A minibinder for the helical face of a hemerythrin-like protein

The binder covers a helical surface on a hemerythrin-like domain-containing protein from Zoogloea, where hydrophobic side chains lie among charged and polar ones. All structures and outcomes here come from computation, not measurement.

Target sequence: MPRHSATLPSAPAPGRPLRQSCLNMLTGYSRQRLLRLIDSLLTAERPPTRSTLSEMMSEFFEHAIVHFEAEDAWLSEIGYPDASHHSSEHRSLVETFSDVCFLIMESHESPWHAFLDRICIPLYRHLTEEDRKVISFLEARHIA

Starting binder, 89 residues: EKIMALFKPRNPNGNPGLYLRITDYKDGTVDIRVLLILFDEEKGGLIVREKEIENAKAEDLKEILKEVIKEYQPDLPEEKIERLLKFVF

Modelled complex:
């Protein structure tokens, strides 16, 4: 008679399995949309007009907020040890969106360079670096 | 259709961040989506609360936006509100 493993996979905590939660976060529409938008901006031939930049900032902000809120709630729920630091990066990015809005309104700097340097690049680094740390945490717990 | 990205920087202990999006249906009506951005470390970080003002008259839009901004950003000077509204108009 074969013996069962000591662990029963059919009795997990309520909610999604951790691996599926990682995949959902990484493949989420808002995160992927942000990455595609940044890539298209890096290949753009011309700076956008002020009106177009305003629309792009609105799209960036709305997708970022959706991703950040979902991620912050999820990281708190799974007990990610650096959730507070991760959330503080979300706050910093959100406040930078506001700063760039004011710069655009005041016309003190080129709106395009401020948008690239203060929003697109830091957001890209956050989406690729900080979120990868979360994935590594989850994989280490599953593998170890 | 006009999209507004309006955003006031606040620390976690201040007024919520405020984002306003306007949808113009070109029939004299607009919808206004209001997002309140909260930073709550005890609840796990960023929290977004949404309100919507539906079927508003487009002719009232500027006054409605002023009232919303004053409600959630009471420390914002009138001249700064007017600059923010130029971003919309």
């Amino acid at each position: 008679m074969p013996r069962h493993s000591a662990t029963l996979p059919s009795a997990p905590a309520p909610g999604r399995p951790l691996r599926q939660s990682c995949l959902n976060m990484l493949t989420g529409y808002s995160r992927q949309r942000l990455l595609r938008l940044i890539d298209s901006l890096l290949t753009a031939e011309r700076p956008p007009t002020r009106s177009t930049l305003s629309e792009m900032m609105s799209e960036f902000f709305e997708h970022a907020i959706v991703h950040f809120e979902a991620e912050d709630a999820w990281l708190s729920e799974i007990g990610y040890p650096d959730a507070s630091h991760h959330s503080s990066e979300h706050r910093s990015l959100v406040e930078t969106f506001s700063d760039v809005c004011f710069l655009i309104m005041e016309s003190h700097e080129s709106p395009w360079h401020a948008f690239l340097d203060r929003i697109c690049i830091p957001l890209y680094r956050h989406l690729t670096e900080e979120d990868r740390k979360v994935i590594s945490f989850l994989e280490a717990r599953h593998i170890a | 259709e006009k999209i507004m990205a309006l955003f006031k920087p606040r620390n976690p202990n201040g007024n919520p961040g405020l984002y306003l999006r306007i949808t113009d249906y070109k029939d004299g009506t607009v919808d206004i989506r209001v997002l309140l951005i909260l930073f709550d470390e005890e609840k796990g970080g960023l929290i977004v609360r949404e309100k919507e003002i539906e079927n508003a008259k487009a002719e009232d839009l500027k006054e409605i936006l002023k009232e919303v901004i004053k409600e959630y950003q009471p420390d914002l000077p009138e001249e700064k509100i007017e600059r923010l509204l130029k971003f919309v108009f």

Each step makes one or two replacements in the baseline, the best design so far, and is compared with it.

1. What does K43->S do in a binder loop? Prediction: the variant performs about the same in silico, and the baseline stays. The lysine only grazes target S76 and the serine only grazes target S87, so this position seems to contribute little.

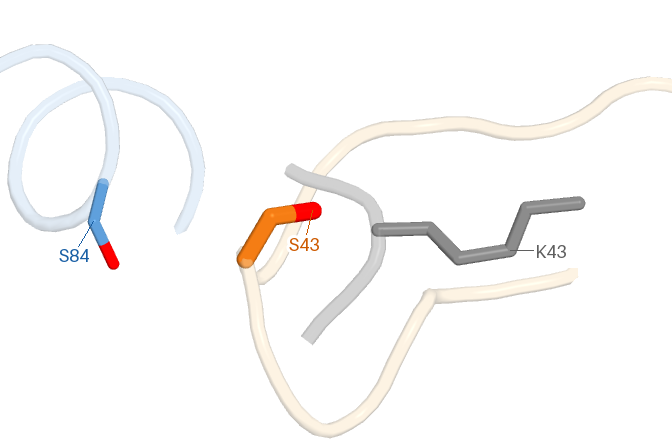
K43->S near target S84, with the old binder overlaid on the new pose, the old side chain gray, the new one orange and target residues blue. The close-ups each come from a single predicted structure, whose polar contacts are dashed; the description keeps to bonds found in a majority of the models.

2. How does the binder fare with E41->K in a loop and F87->S in helix 2? Prediction: it underperforms in silico, with no reliable pose, and both are dropped. E41 forms a salt bridge with target R91, which lysine could repel, while F87 rests on target M105, which serine would cover poorly. Either could be responsible.

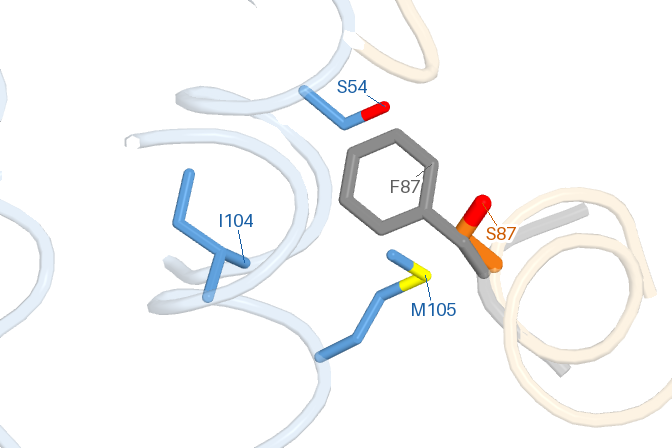
F87->S overlaid on the earlier pose, with target S54, I104 and M105.

3. What follows from F39->I in strand 3? Prediction: the replacement destabilizes the complex and is rejected. F39 lies against target R91 and V94, whereas the variant cannot be placed with confidence. Isoleucine is also hydrophobic, so the ring's size or flat shape may matter.

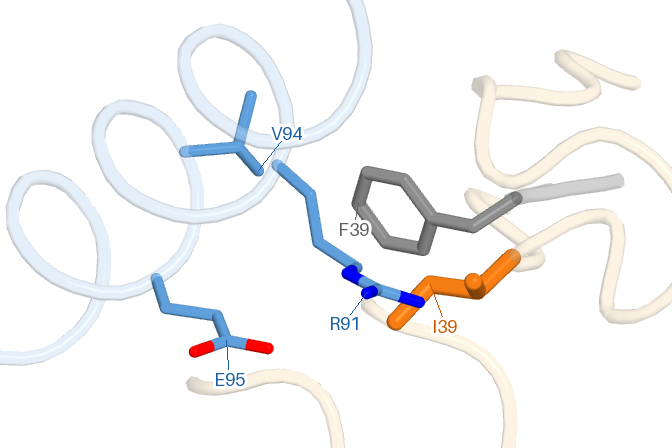
F39->I with target R91, V94 and E95.

4. What about R10->H in a loop with G45->Y in strand 4? Prediction: the pair underperforms in silico and is discarded. R10 brushes target E95, and G45 brushes target D72 and S87. The new pose is uncertain; tyrosine may not fit in glycine's place, but the two effects cannot be separated.

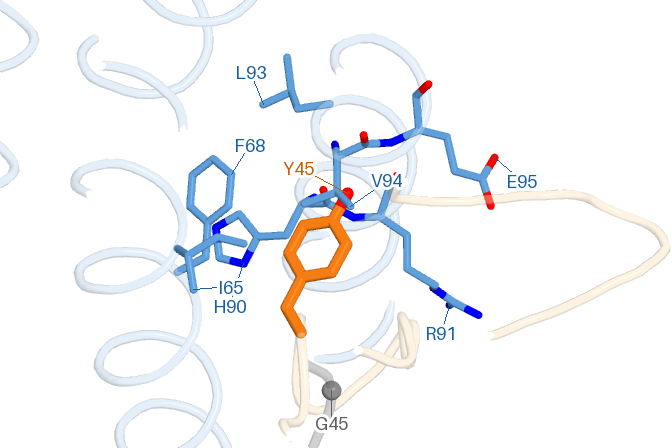
G45->Y overlaid on the earlier pose, with target residues including F68, H90 and R91.

5. How does L84->I in helix 2 compare? Prediction: it outperforms the baseline by a wide margin in silico and takes its place. Leucine packs against target F102 and M105, isoleucine against F102 alone, and binder R33 now meets target E62. The different branching may seat the binder better, though these contacts hardly explain so large a gain.

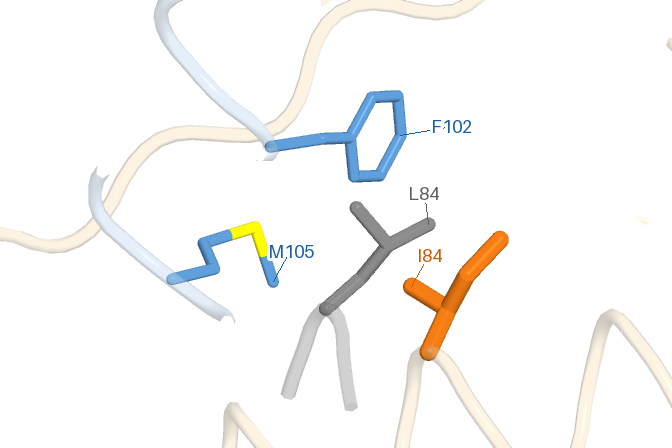
L84->I with target F102 and M105.

6. What happens with R21->E in strand 2? Prediction: the complex is strongly destabilized, so arginine stays. R21 lies against target E62 and forms a salt bridge with it. Glutamate would bring like charges together, a plausible reason why no dependable pose emerges.

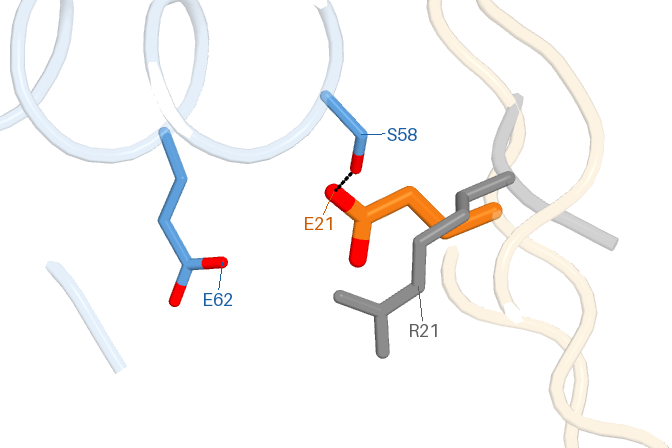
R21->E with target S58 and E62.

7. What is the effect of Y19->A on the same strand? Prediction: the variant badly underperforms in silico and is set aside. Y19 hydrogen-bonds to target S58 and E62 and packs against F61 and E62. Alanine has neither ring nor hydroxyl, which may be why its pose is unresolved.

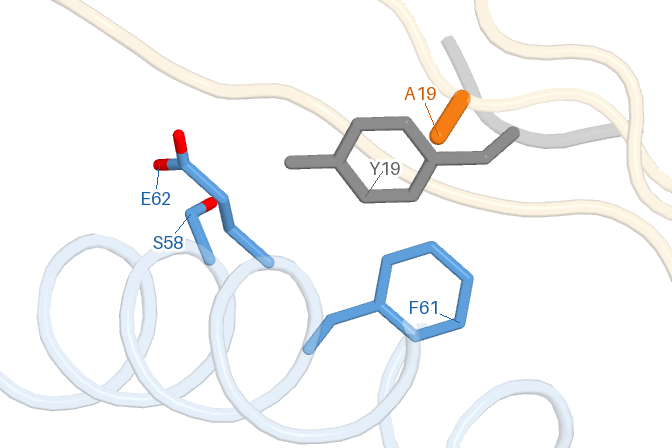
Y19->A with target S58, F61 and E62.

8. Where does L46->N in strand 4 lead? Prediction: it greatly destabilizes the complex and is not kept. L46 nestles against target I65, F68 and E69, and its backbone hydrogen-bonds to D72. The variant has no trustworthy pose, probably because a polar amide suits this largely hydrophobic patch poorly.

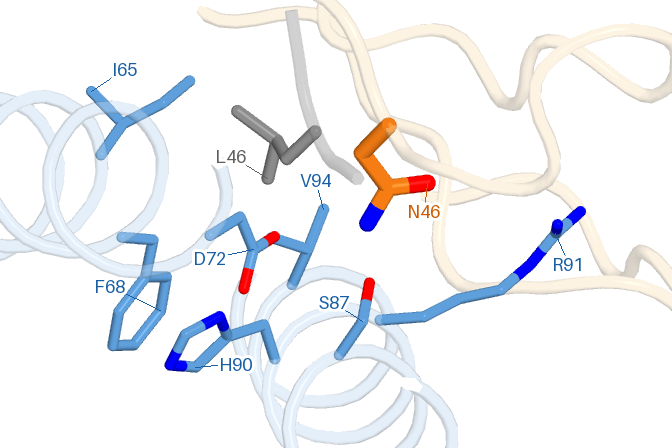
L46->N overlaid on the earlier pose, with target residues including I65, F68 and D72.

9. What comes of L6->N in strand 1 with I47->T in strand 4? Prediction: the design falls far below the baseline in silico, with no settled pose, and is dropped. L6 packs against target F61, F97 and S98, with a backbone hydrogen bond to S98, while I47 merely skims target E69. Lost hydrophobic packing at position 6 is the likelier cause, but it is not isolated.

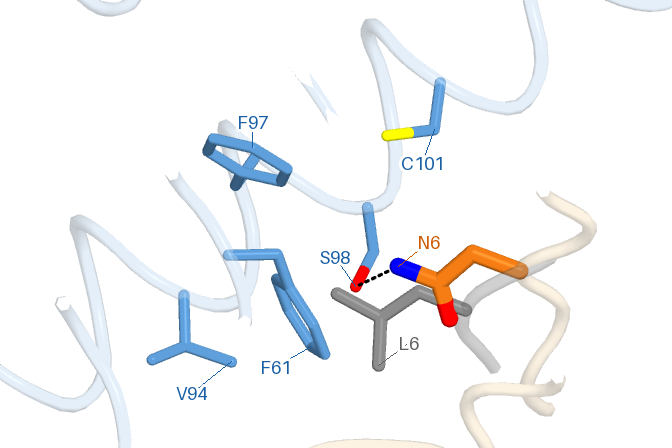
L6->N with target F61, V94, F97, S98 and C101.

10. What does E1->M do at the start of strand 1? Prediction: it stabilizes the complex and joins the baseline. The glutamate has no lasting target contact, and methionine just reaches target E55. Removing a negative charge near that acidic residue may matter more than the light touch.

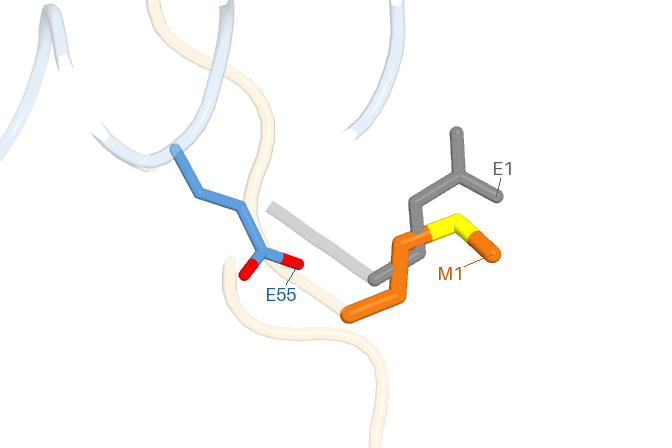
E1->M with target E55.

11. How does F39->K in strand 3 fare? Prediction: it underperforms heavily in silico, and phenylalanine remains. No reliable pose is found. Lysine would replace the ring lying on target R91 and V94 with a flexible chain and a charge that R91 could repel.

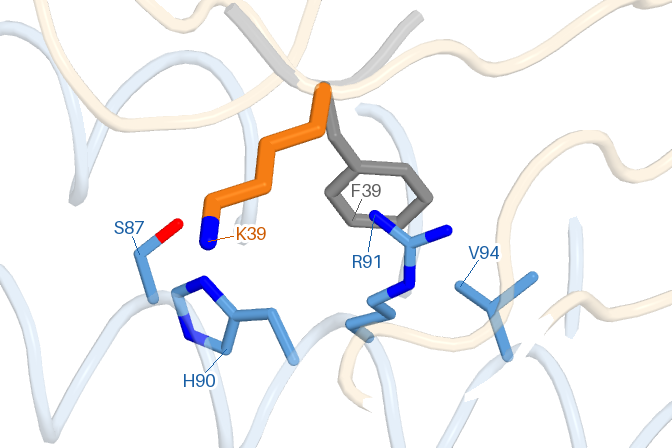
F39->K overlaid on the earlier pose, with target S87, H90, R91 and V94.

12. What about L6->I in strand 1? Prediction: the complex is destabilized, so leucine stays. Isoleucine keeps the packing on target F61, F97 and S98 and the backbone hydrogen bond to S98, and even adds C101. The contacts do not explain the loss.

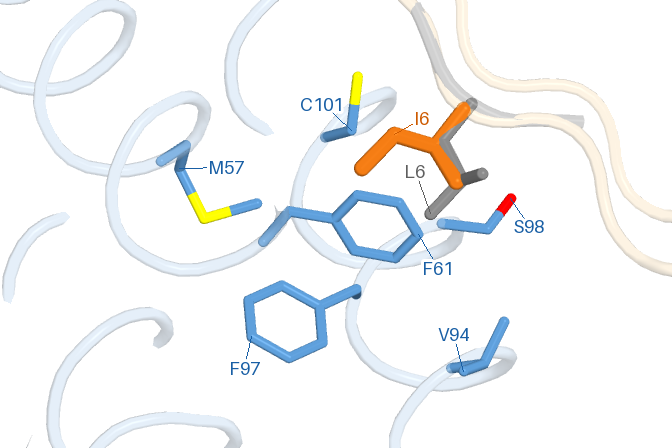
L6->I with target residues including F61, F97, S98 and C101.

13. What follows from L46->E in strand 4? Prediction: this variant does much worse than the baseline in silico and is rejected. Its pose is uncertain. Like asparagine, glutamate would put a polar group where leucine covers target I65 and F68, and it adds negative charge near target E69 and D72.

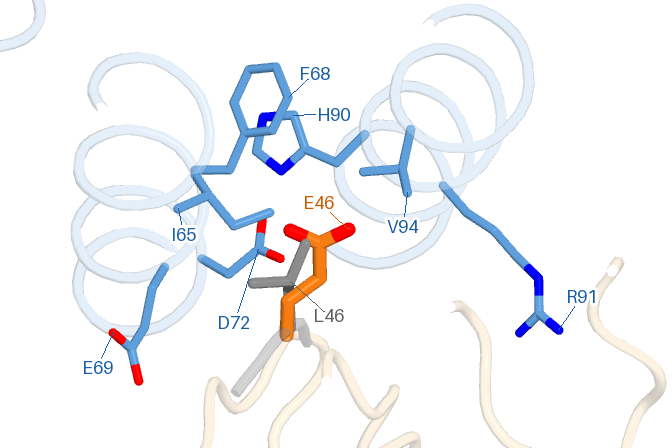
L46->E overlaid on the earlier pose, with target residues including I65, F68, E69 and D72.

14. How does F39->D in strand 3 compare? Prediction: it sharply destabilizes the complex and is discarded. Aspartate could in principle pair with target R91, yet no convincing pose appears. With isoleucine and both charges faring poorly, the ring's packing on target R91 and V94 seems to be what counts.

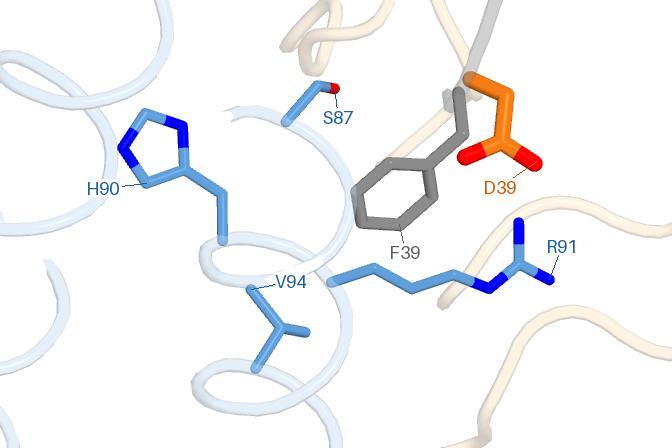
F39->D overlaid on the earlier pose, with target S87, H90, R91 and V94.

15. What happens with I84->A in helix 2? Prediction: the design underperforms by a large margin in silico, and isoleucine is retained. Packing on target F102 gives way to a faint touch on M105, suggesting that alanine is too small. Binder E41 gains a salt bridge with target R91 and binder F87 meets target R50, apparently without compensating.

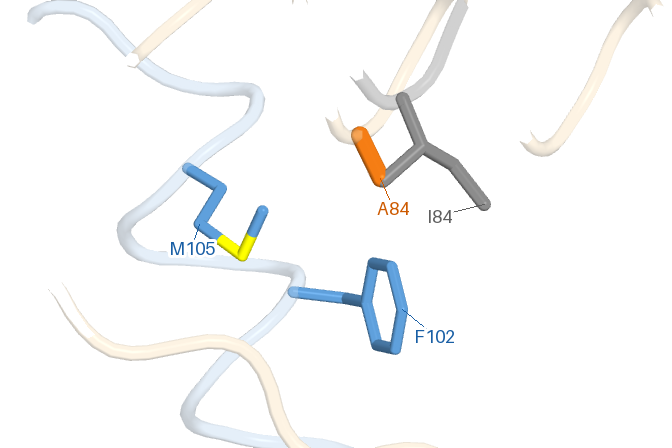
I84->A with target F102 and M105.

16. What do I37->W and F39->M do together in strand 3? Prediction: they severely destabilize the complex, and neither is kept. I37 sits on target F61 and I65, and F39 on target R91 and V94. Tryptophan may crowd the first site, or methionine may be a poor substitute for the ring; without a dependable pose, both remain guesses.

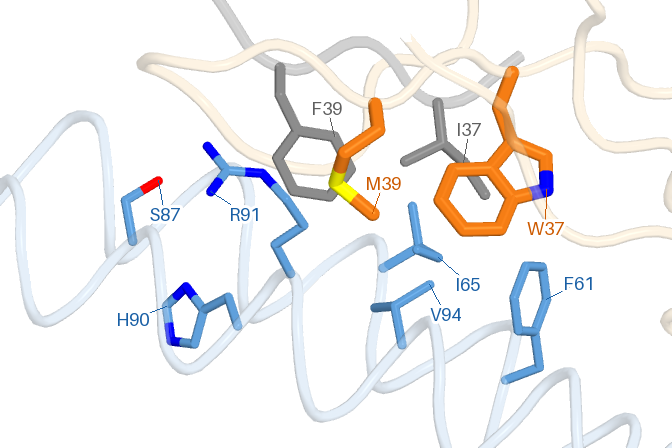
I37->W and F39->M with target residues including F61, I65, R91 and V94.

17. Where does G45->N in strand 4 lead? Prediction: it greatly underperforms in silico, so glycine stays. G45 makes only glancing contact with target D72 and S87, yet the variant has no clear pose. The position may need glycine's small size or backbone freedom, which would also fit the tyrosine result in step 4.

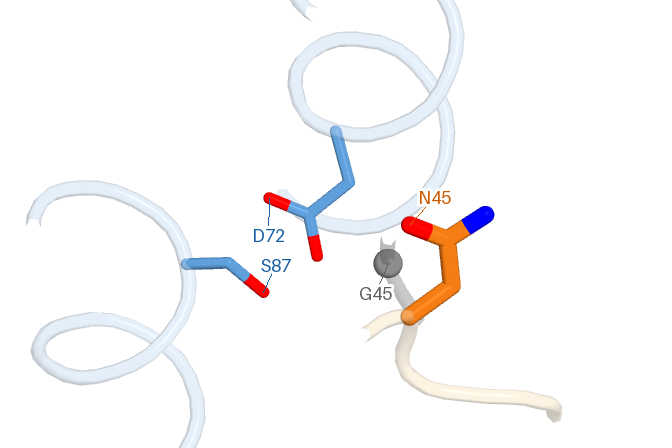
G45->N with target D72 and S87.

18. What comes of M4->F and A5->L in strand 1? Prediction: the pair roughly ties the baseline in silico and is not adopted. F4 keeps methionine's contacts with target M57, S58 and C101 and adds S54. L5 packs against target M105, where alanine only skims C101 and M105. The extra contact brings no evident net benefit.

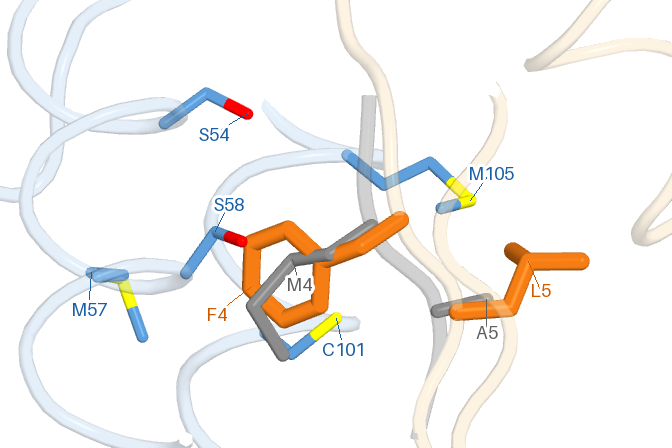
M4->F and A5->L with target S54, M57, S58, C101 and M105.

19. How do K2->L and A5->I in strand 1 fare? Prediction: together they stabilize the complex and form the new baseline. L2 packs against target E55, which lysine only brushes. I5 rests on target F102 and M105, replacing alanine's light contacts, and binder M4 gains target F61. Fuller hydrophobic packing is a plausible reason, though neither replacement can be credited alone.

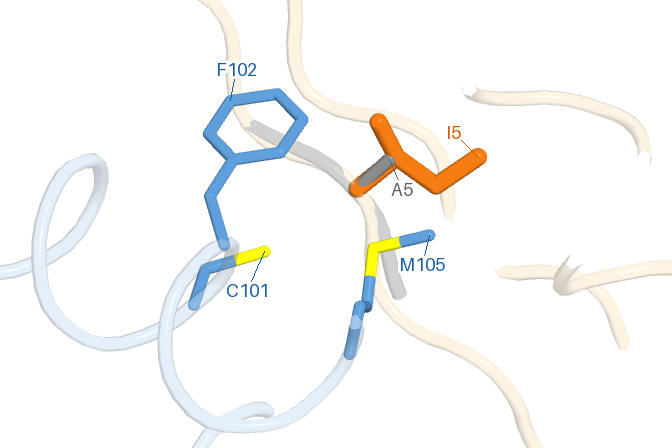
A5->I with target C101, F102 and M105.

The best design carries E1->M, K2->L, A5->I and L84->I. It far outperforms the starting binder in silico, and its interface is modelled with confidence.

Final sequence: MLIMILFKPRNPNGNPGLYLRITDYKDGTVDIRVLLILFDEEKGGLIVREKEIENAKAEDLKEILKEVIKEYQPDLPEEKIERILKFVF

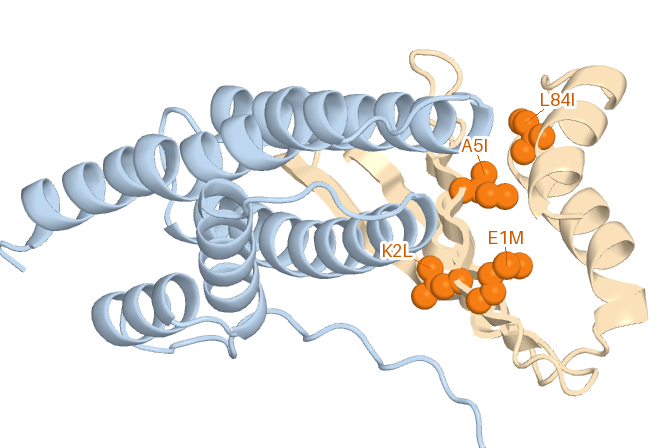
The final complex, with the target pale blue, the binder pale orange and side chains that differ from the start as orange spheres.

The predictions favor closely fitted hydrophobic side chains across this surface: binder L6 on target F61 and F97, F39 on target H90, R91 and V94, L46 on target F68, and I84 on target F102. Binder M4, I5, F7, I37, V48 and F87 extend that cover, though none is varied alone. Shape appears to matter, since leucine is preferred at position 6 and isoleucine at 84.

Around target E62, the predictions favor binder Y19 for hydrogen bonding and R21 for a salt bridge, joined in the final model by R33. Binder K8 pairs with target D99, and the backbones of binder L6, L46 and V48 hydrogen-bond to target S98, D72 and E69, respectively. Near target E55, methionine is preferred to glutamate at binder position 1.

The predictions argue against an acidic residue at binder position 21, alanine at 19 or 84, polar side chains at 46, losing the ring at 39, and adding a side chain at G45.